# Antibody substitutions against a Peptococcus simiae DUF1659 protein

The starting design was an antibody Fv set against strands, a loop and a helix of the DUF1659 domain-containing protein from Peptococcus simiae.

Target: MALTLKSKRLRVAMNVGEDAKGKKRIRSRSFANINFDANESQLHSACTAVASLLTGSPDEFSLVTENVLTAG

Starting design: VH: QVQLQESGPGLVKPSQTLSLTCTVSGYSITSGYDWNWIRQHPGKGLEWIGYISDDGDTDYNPSLKSRVTISRDTSKNQFSLKLSSVTAADTAVYYCARLDGYEAYWGQGTLVTVSS VL: DVVMTQSPLSLPVTLGQPASISCRSSQSLVINPALSFGEWFQQRPGQSPRLLIYGISNRASGVPDRFSGSGSGTDFTLKISRVEAEDVGVYYCYQSLQEPNTFGQGTKLEIK

In silico complex, binder last:
Amino acid sequence: MALTLKSKRLRVAMNVGEDAKGKKRIRSRSFANINFDANESQLHSACTAVASLLTGSPDEFSLVTENVLTAG
Amino acid sequence: QVQLQESGPGLVKPSQTLSLTCTVSGYSITSGYDWNWIRQHPGKGLEWIGYISDDGDTDYNPSLKSRVTISRDTSKNQFSLKLSSVTAADTAVYYCARLDGYEAYWGQGTLVTVSS
Amino acid sequence: DVVMTQSPLSLPVTLGQPASISCRSSQSLVINPALSFGEWFQQRPGQSPRLLIYGISNRASGVPDRFSGSGSGTDFTLKISRVEAEDVGVYYCYQSLQEPNTFGQGTKLEIK
């Protein structure tokens, strides 16, 4: 049984204020232009750097992966 | 597999609104990525028009933004372009595309001619 | 706006020989080693564009290894180690770091 990486992207969620009811508004950007060799620390640093260019304040950084399961 | 396909009229009269729809299969437009419109004038290069994100946020090329609206119908997994007040300068092949990451996807392109 | 400037705009190449296309951006496209912006698209005659390279140097899915990308900061290059007849077309560099997203002018590659 093997798990093979199919896709990988960063998701940067930004708090951009509140809606009319006082609920937090989140805008997210996805970035698939990542170096697949990057470790978790490097990916987090990239999220921090990108967030500094975006409107709002950082809410959450995510690494989204998709994998294929094969019999090996 | 992800596929994008443009649809809409190929001929539009000046001063009218150009309206195109991109139908996406194999991936939900609300599940990630930015969903782009791009055009290519005859014999010329590519021009980014704008996108709608998976969250529904839009951004437009400043050169066009007074005339552009990008919207979506999530129940049909479609996103659409409207370009108002067209002139002959808007004649181009229009593409929809998901451009970011390891696997970019483009529609086949549709020629829209603006002519009386 | 980030301006993307390609060189050369026309590139006649002998079949089997290497080819090199340069792109210069008016602002840096590298945020850090893990995340870079700068893509190369190929458009064959009569077809939609196709992604070759993303993030300056990463080959897209299904792209032959004769295509490679390299660069730093504001300068990046697409190289084809040995040009084949199927490589005829127009090549565009592209950035999506800062809106509006912008393309280079295109480089027409022809077999001479």

Heavy-chain Asp34, Asp54, Asp55 and Asp57 formed salt bridges with target Arg29, Arg11 and Arg27. Light-chain CDR-L1 hydrogen-bonded to the backbone of target Asn33 and Asn35 and laid hydrophobic side chains against Phe31, Ala46, Ala49 and Val50. Numbering is sequential along each chain.

All structures and outcomes here were computed from predicted interfaces, not measured. Each design was compared with the reference, the best so far.

## Heavy-chain Thr58 to Ile

With Ile replacing Thr58 in CDR-H2, the design ranked level with the reference and was not kept. Threonine had no steady target contact, and isoleucine only grazed target Arg27.

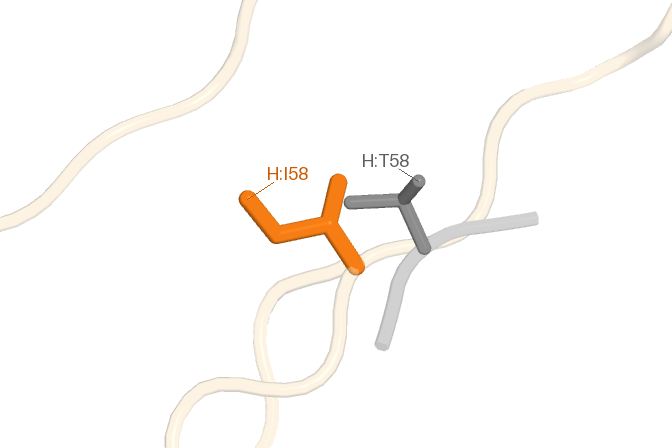
Heavy-chain Thr58 to Ile, old side chain gray and new orange, with no target residue (blue in other close-ups) near enough to draw. The close-ups each come from a single predicted structure, whose polar contacts are dashed; the discussion ignores those that don't recur across predictions.

## Heavy-chain Asp55 to Glu, light-chain Leu35 to Asn

Combining Glu55 in CDR-H2 with Asn35 in CDR-L1 scored far below the reference. Asp55 had paired with target Arg11, and Leu35 had rested against Asn33, Ala46 and Val50. The new complex could not be modelled confidently. A polar amide probably suited that largely hydrophobic patch poorly, though neither substitution was isolated.

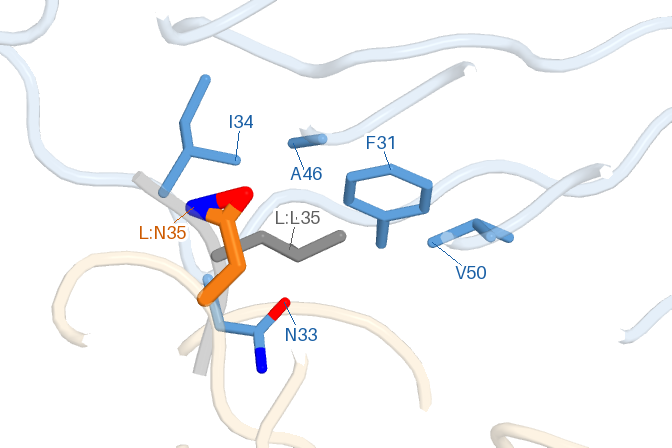
Light-chain Leu35 to Asn, with target Phe31, Asn33, Ile34, Ala46 and Val50.

## Light-chain Ala34 to Gln and Leu35 to Ser

The CDR-L1 pair Gln34 and Ser35 underperformed badly in silico. Ala34 had touched target Gln42 and shared a backbone hydrogen bond with Asn35, but no reliable placement emerged afterwards. Losing the hydrophobic leucine was again a plausible cause, although glutamine may have contributed.

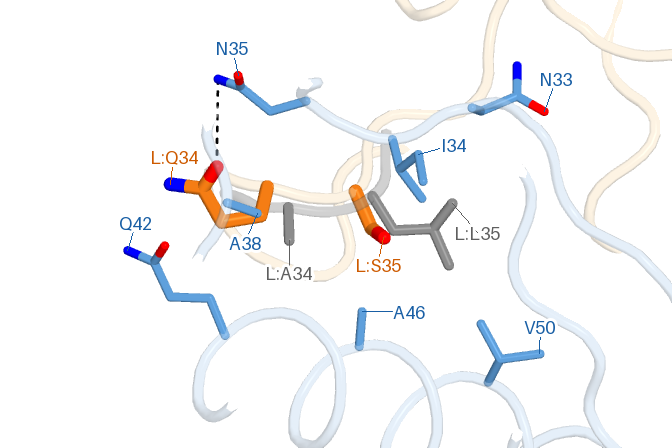
Light-chain Ala34 to Gln and Leu35 to Ser, with target residues including Asn35, Gln42, Ala46 and Val50.

## Light-chain Ser36 to His and Gly55 to Leu

His36 in CDR-L1 with Leu55 in CDR-L2 left the ranking essentially unchanged, and neither was kept. Position 36 lost its backbone hydrogen bond to target Asn33, while leucine packed against that residue, which glycine had only brushed. Loss and gain may have cancelled.

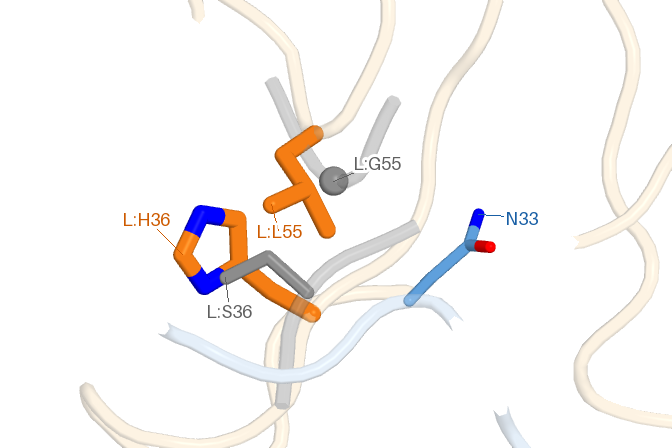
Light-chain Gly55 to Leu and Ser36 to His, with target Asn33.

## Heavy-chain Tyr33 to Glu

Glu in place of CDR-H1 Tyr33 scored on a par with the reference, which stood. Tyrosine had lain against target Arg9, whereas glutamate hardly reached it and formed no salt bridge despite the complementary charge.

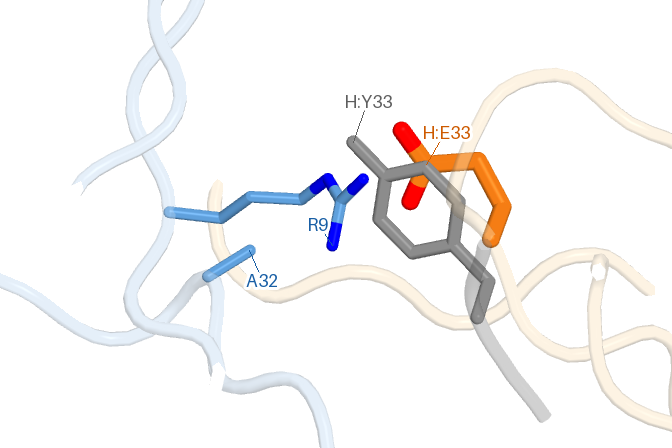
Heavy-chain Tyr33 to Glu, with target Arg9 and Ala32.

## Heavy-chain Tyr102 to Met, light-chain Ile31 to Phe

Met102 in CDR-H3 with Phe31 in CDR-L1 ranked neither higher nor lower and was set aside. Methionine preserved tyrosine's contact with target Phe36, and phenylalanine shifted the helix contact from Ala49 and Val50 to Val50 and Leu53. Both sites seemed to accept another hydrophobic shape.

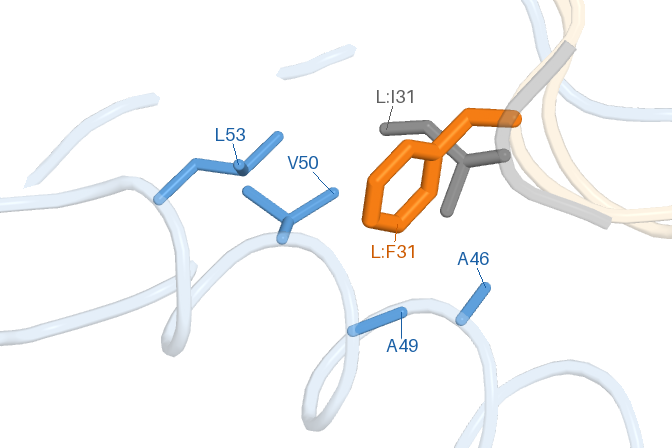
Light-chain Ile31 to Phe, with target Ala46, Ala49, Val50 and Leu53.

## Heavy-chain Asp100 to Gly

Changing CDR-H3 Asp100 to Gly outperformed the reference in silico and was carried forward. Aspartate had skimmed target Ser30, Ala32 and Asn33, and glycine skimmed only the latter two. No new contact explained the gain. Removing a carboxylate without a charged target partner may have lowered the cost of shedding water.

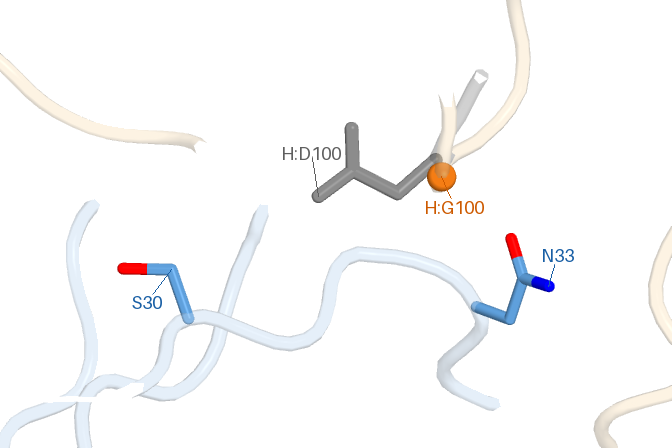
Heavy-chain Asp100 to Gly, with target Ser30 and Asn33.

## Heavy-chain Asp34 to Glu and Asp55 to Glu

Glutamates at CDR-H1 position 34 and CDR-H2 position 55 ranked higher, giving a new reference. Glu34 kept the salt bridge to target Arg29 and added packing against it, plausibly through its extra methylene. Glu55 retained the bonds to Arg11 and Ser28, while light-chain Glu99 lost a salt bridge to Arg27. Glu55's presence here pointed to light-chain Asn35 as the earlier liability.

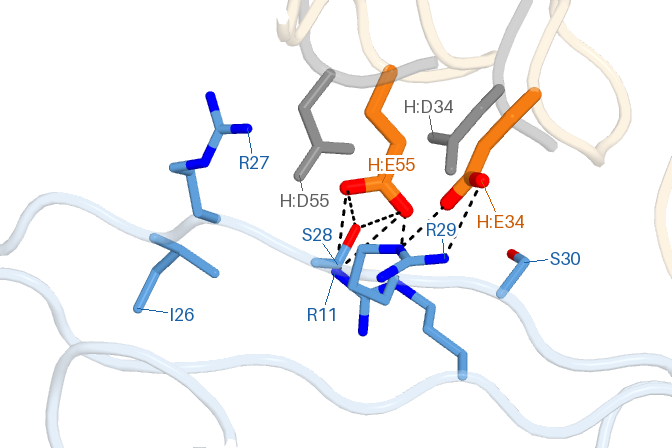
Heavy-chain Asp55 to Glu and Asp34 to Glu, with target Arg11 and Ile26 through Ser30.

## Heavy-chain Glu55 to Asp and Gly100 to Asp

Restoring aspartate at positions 55 and 100 was inferior by the score, so the reference stayed. Asp55 held target Arg11 but lost the Ser28 hydrogen bond, and Asp100 again made only glancing contacts. Heavy-chain Tyr102 lost its hold on target Ser7 and Lys8. New salt bridges from heavy-chain Asp54 and Asp57 apparently did not compensate.

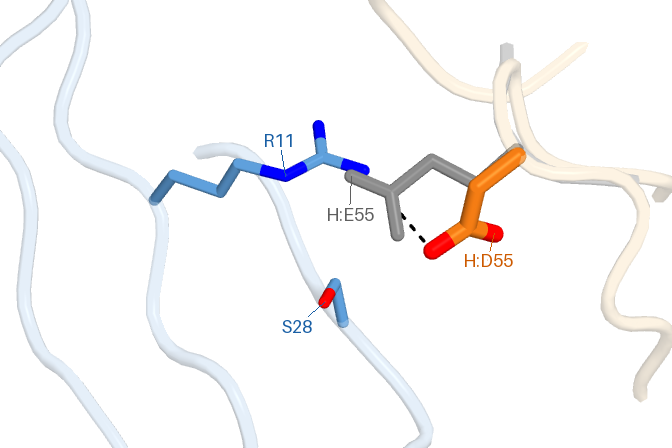
Heavy-chain Glu55 to Asp, with target Arg11 and Ser28.

## Light-chain Gly38 to Leu

Leu in place of CDR-L1 Gly38 ranked much worse. Neither residue steadily touched the target, and heavy-chain Tyr102's lost hydrogen bond to the target Lys8 backbone seemed too little to explain the drop. The loop may have needed glycine's small size or backbone freedom.

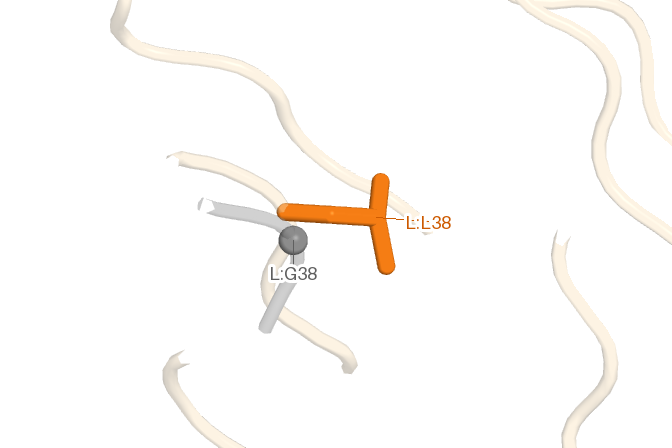
Light-chain Gly38 to Leu, with no target residue near enough to draw.

## Heavy-chain Asp57 to Ile, light-chain Leu97 to Val

Ile57 in CDR-H2 with Val97 in CDR-L3 roughly tied with the reference and was dropped. Isoleucine lay against target Arg27 as aspartate had, while the shorter valine loosened leucine's contact with Leu53. New heavy-chain hydrogen bonds to target Ser30 may have offset that loss.

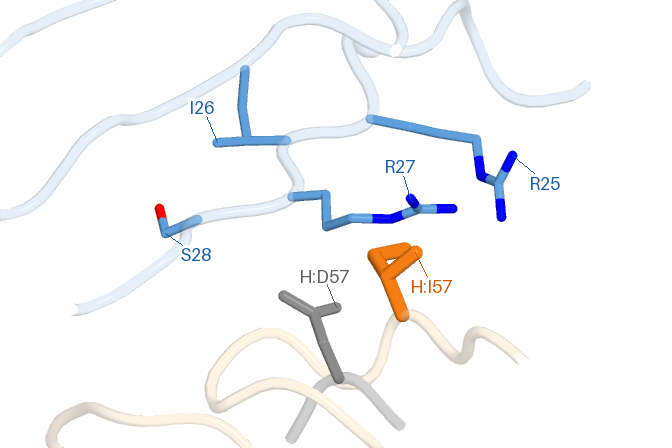
Heavy-chain Asp57 to Ile, with target Arg25, Ile26, Arg27 and Ser28.

## Light-chain Ser96 to Gly

Replacing CDR-L3 Ser96 with Gly scored above the reference and was retained. The backbone hydrogen bond to target Arg29 persisted, and heavy-chain Tyr33 and Glu34 gained hydrogen bonds to Ser30. The benefit was probably indirect, perhaps from the chains settling differently against the strand.

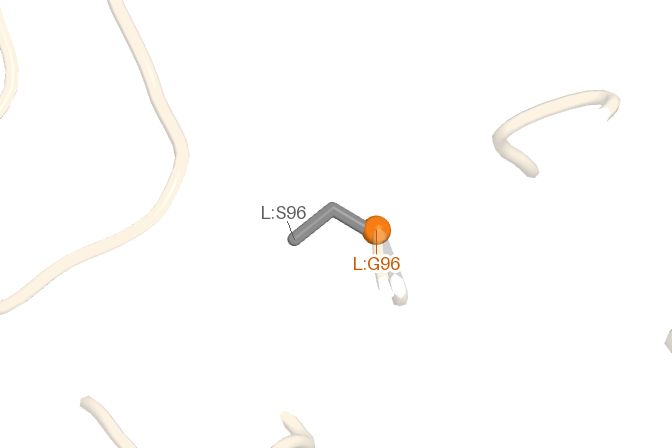
Light-chain Ser96 to Gly, with no target residue near enough to draw.

## Heavy-chain Asp54 to Glu, light-chain Leu35 to Ile

Glu54 in CDR-H2 with Ile35 in CDR-L1 was superior by the score and became the reference. Asp54 had only brushed target Ser30, whereas the longer glutamate lay against Arg11 and Ser28 and took over the Arg11 salt bridge from heavy-chain Glu55. Isoleucine kept leucine's contacts with target Asn33, Ile34 and Ala46, exchanging Leu10 for Phe31 and Val50. Either substitution could have driven the gain.

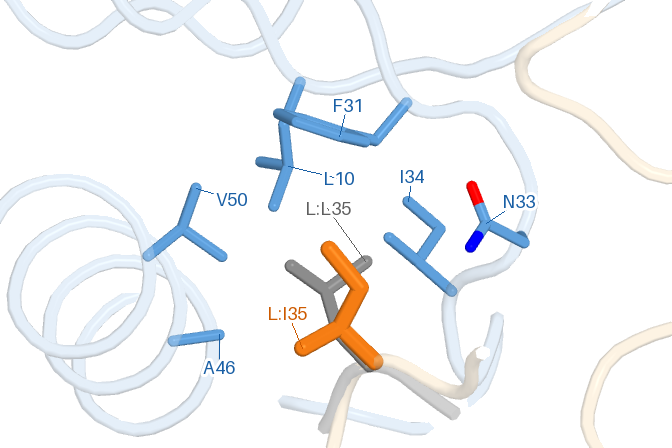
Light-chain Leu35 to Ile, with target Leu10, Phe31, Asn33, Ile34, Ala46 and Val50.

## Heavy-chain Tyr33 to Asn, light-chain Ser36 to Tyr

Asn33 in CDR-H1 with Tyr36 in CDR-L1 ranked far lower. Tyr36 kept serine's backbone bonds to target Asn33, but the new asparagine lost tyrosine's packing against Arg9 and Ser30 and its backbone bond to Ser30. Since Glu33 had been tolerated earlier, the ring may have mattered only once it engaged Ser30, or bulk at light-chain 36 may have been responsible.

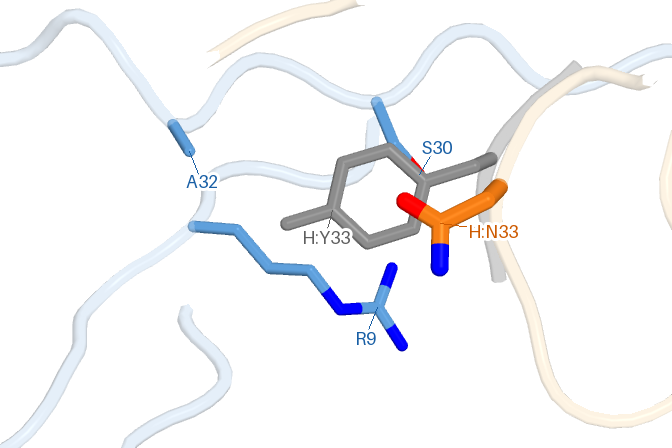
Heavy-chain Tyr33 to Asn, with target Arg9, Ser30 and Ala32.

## Heavy-chain Gly32 to Ile

Ile replacing CDR-H1 Gly32 scored well below the reference. Glycine had grazed target Arg9 and Ser30, while isoleucine pressed against Arg9 and Val64. Despite new bonds elsewhere, heavy-chain Tyr27 and Ser31 lost hydrogen bonds to Arg9, and Tyr33 its bond to Ser30, suggesting that the bulk displaced the loop.

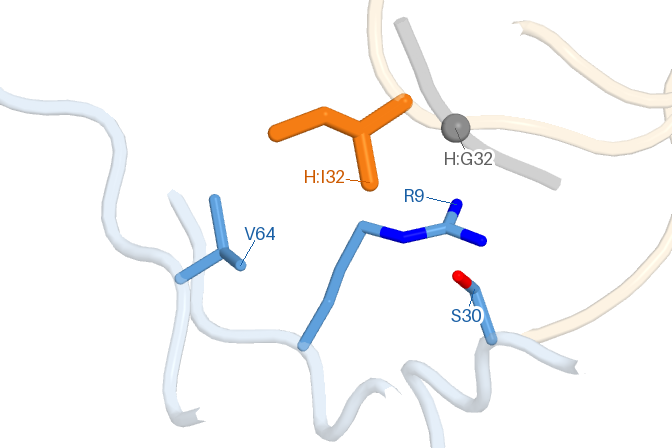
Heavy-chain Gly32 to Ile, with target Arg9, Ser30 and Val64.

## Heavy-chain Gly101 to Ser

Ser at CDR-H3 position 101 ranked about even with the reference and was not adopted. Like glycine, it merely skirted target Ala32 and Asn33, its hydroxyl finding no target partner.

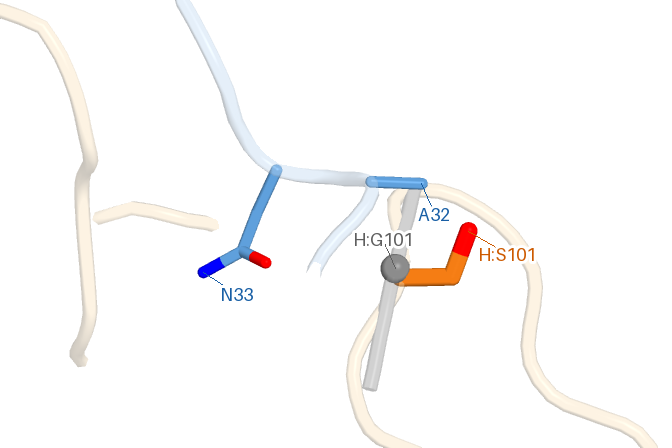
Heavy-chain Gly101 to Ser, with target Ala32 and Asn33.

## The final design and the target's preferences

The best design carried heavy-chain Glu34, Glu54, Glu55 and Gly100 with light-chain Ile35 and Gly96. It ranked far above the start, with a confidently predicted interface.

Final design: VH: QVQLQESGPGLVKPSQTLSLTCTVSGYSITSGYEWNWIRQHPGKGLEWIGYISEEGDTDYNPSLKSRVTISRDTSKNQFSLKLSSVTAADTAVYYCARLGGYEAYWGQGTLVTVSS VL: DVVMTQSPLSLPVTLGQPASISCRSSQSLVINPAISFGEWFQQRPGQSPRLLIYGISNRASGVPDRFSGSGSGTDFTLKISRVEAEDVGVYYCYQGLQEPNTFGQGTKLEIK

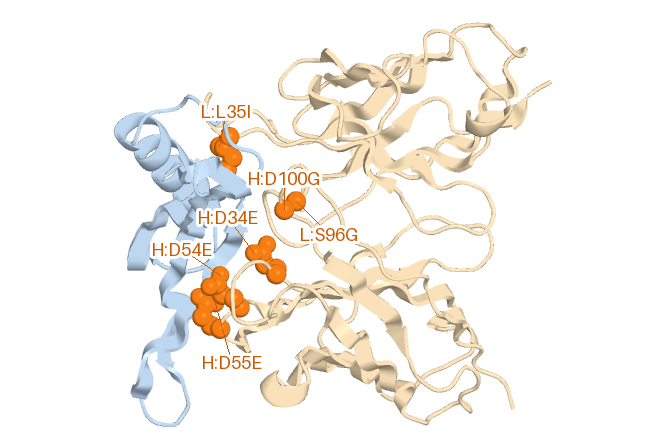
The final complex, target pale blue and binder pale orange, with side chains differing from the start as orange spheres.

The predictions favored acids facing the target's arginines: heavy-chain Glu34 and light-chain Glu99 at Arg29, and heavy-chain Glu54 at Arg11, with Glu55 bonding to Ser28. These heavy-chain glutamates arrived in paired substitutions, so their individual worth remained uncertain. Heavy-chain Asp57 met Arg25 and Arg27, though isoleucine had been tolerated there.

They also favored hydrophobic side chains at light-chain 31, 35, 37 and 97 against target Phe31, Val50 and Leu53, and at heavy-chain 102 against Phe36. Hydrogen bonds ran from CDR-H1, including Tyr33, to target Arg9 and Ser30, and from the CDR-L1 backbone to Asn33 and Asn35. Glycine was preferred at heavy-chain 32 and 100 and light-chain 38 and 96. The models argued against small polar residues at light-chain 35, aspartate at heavy-chain 100, and bulk at heavy-chain 32 or light-chain 38.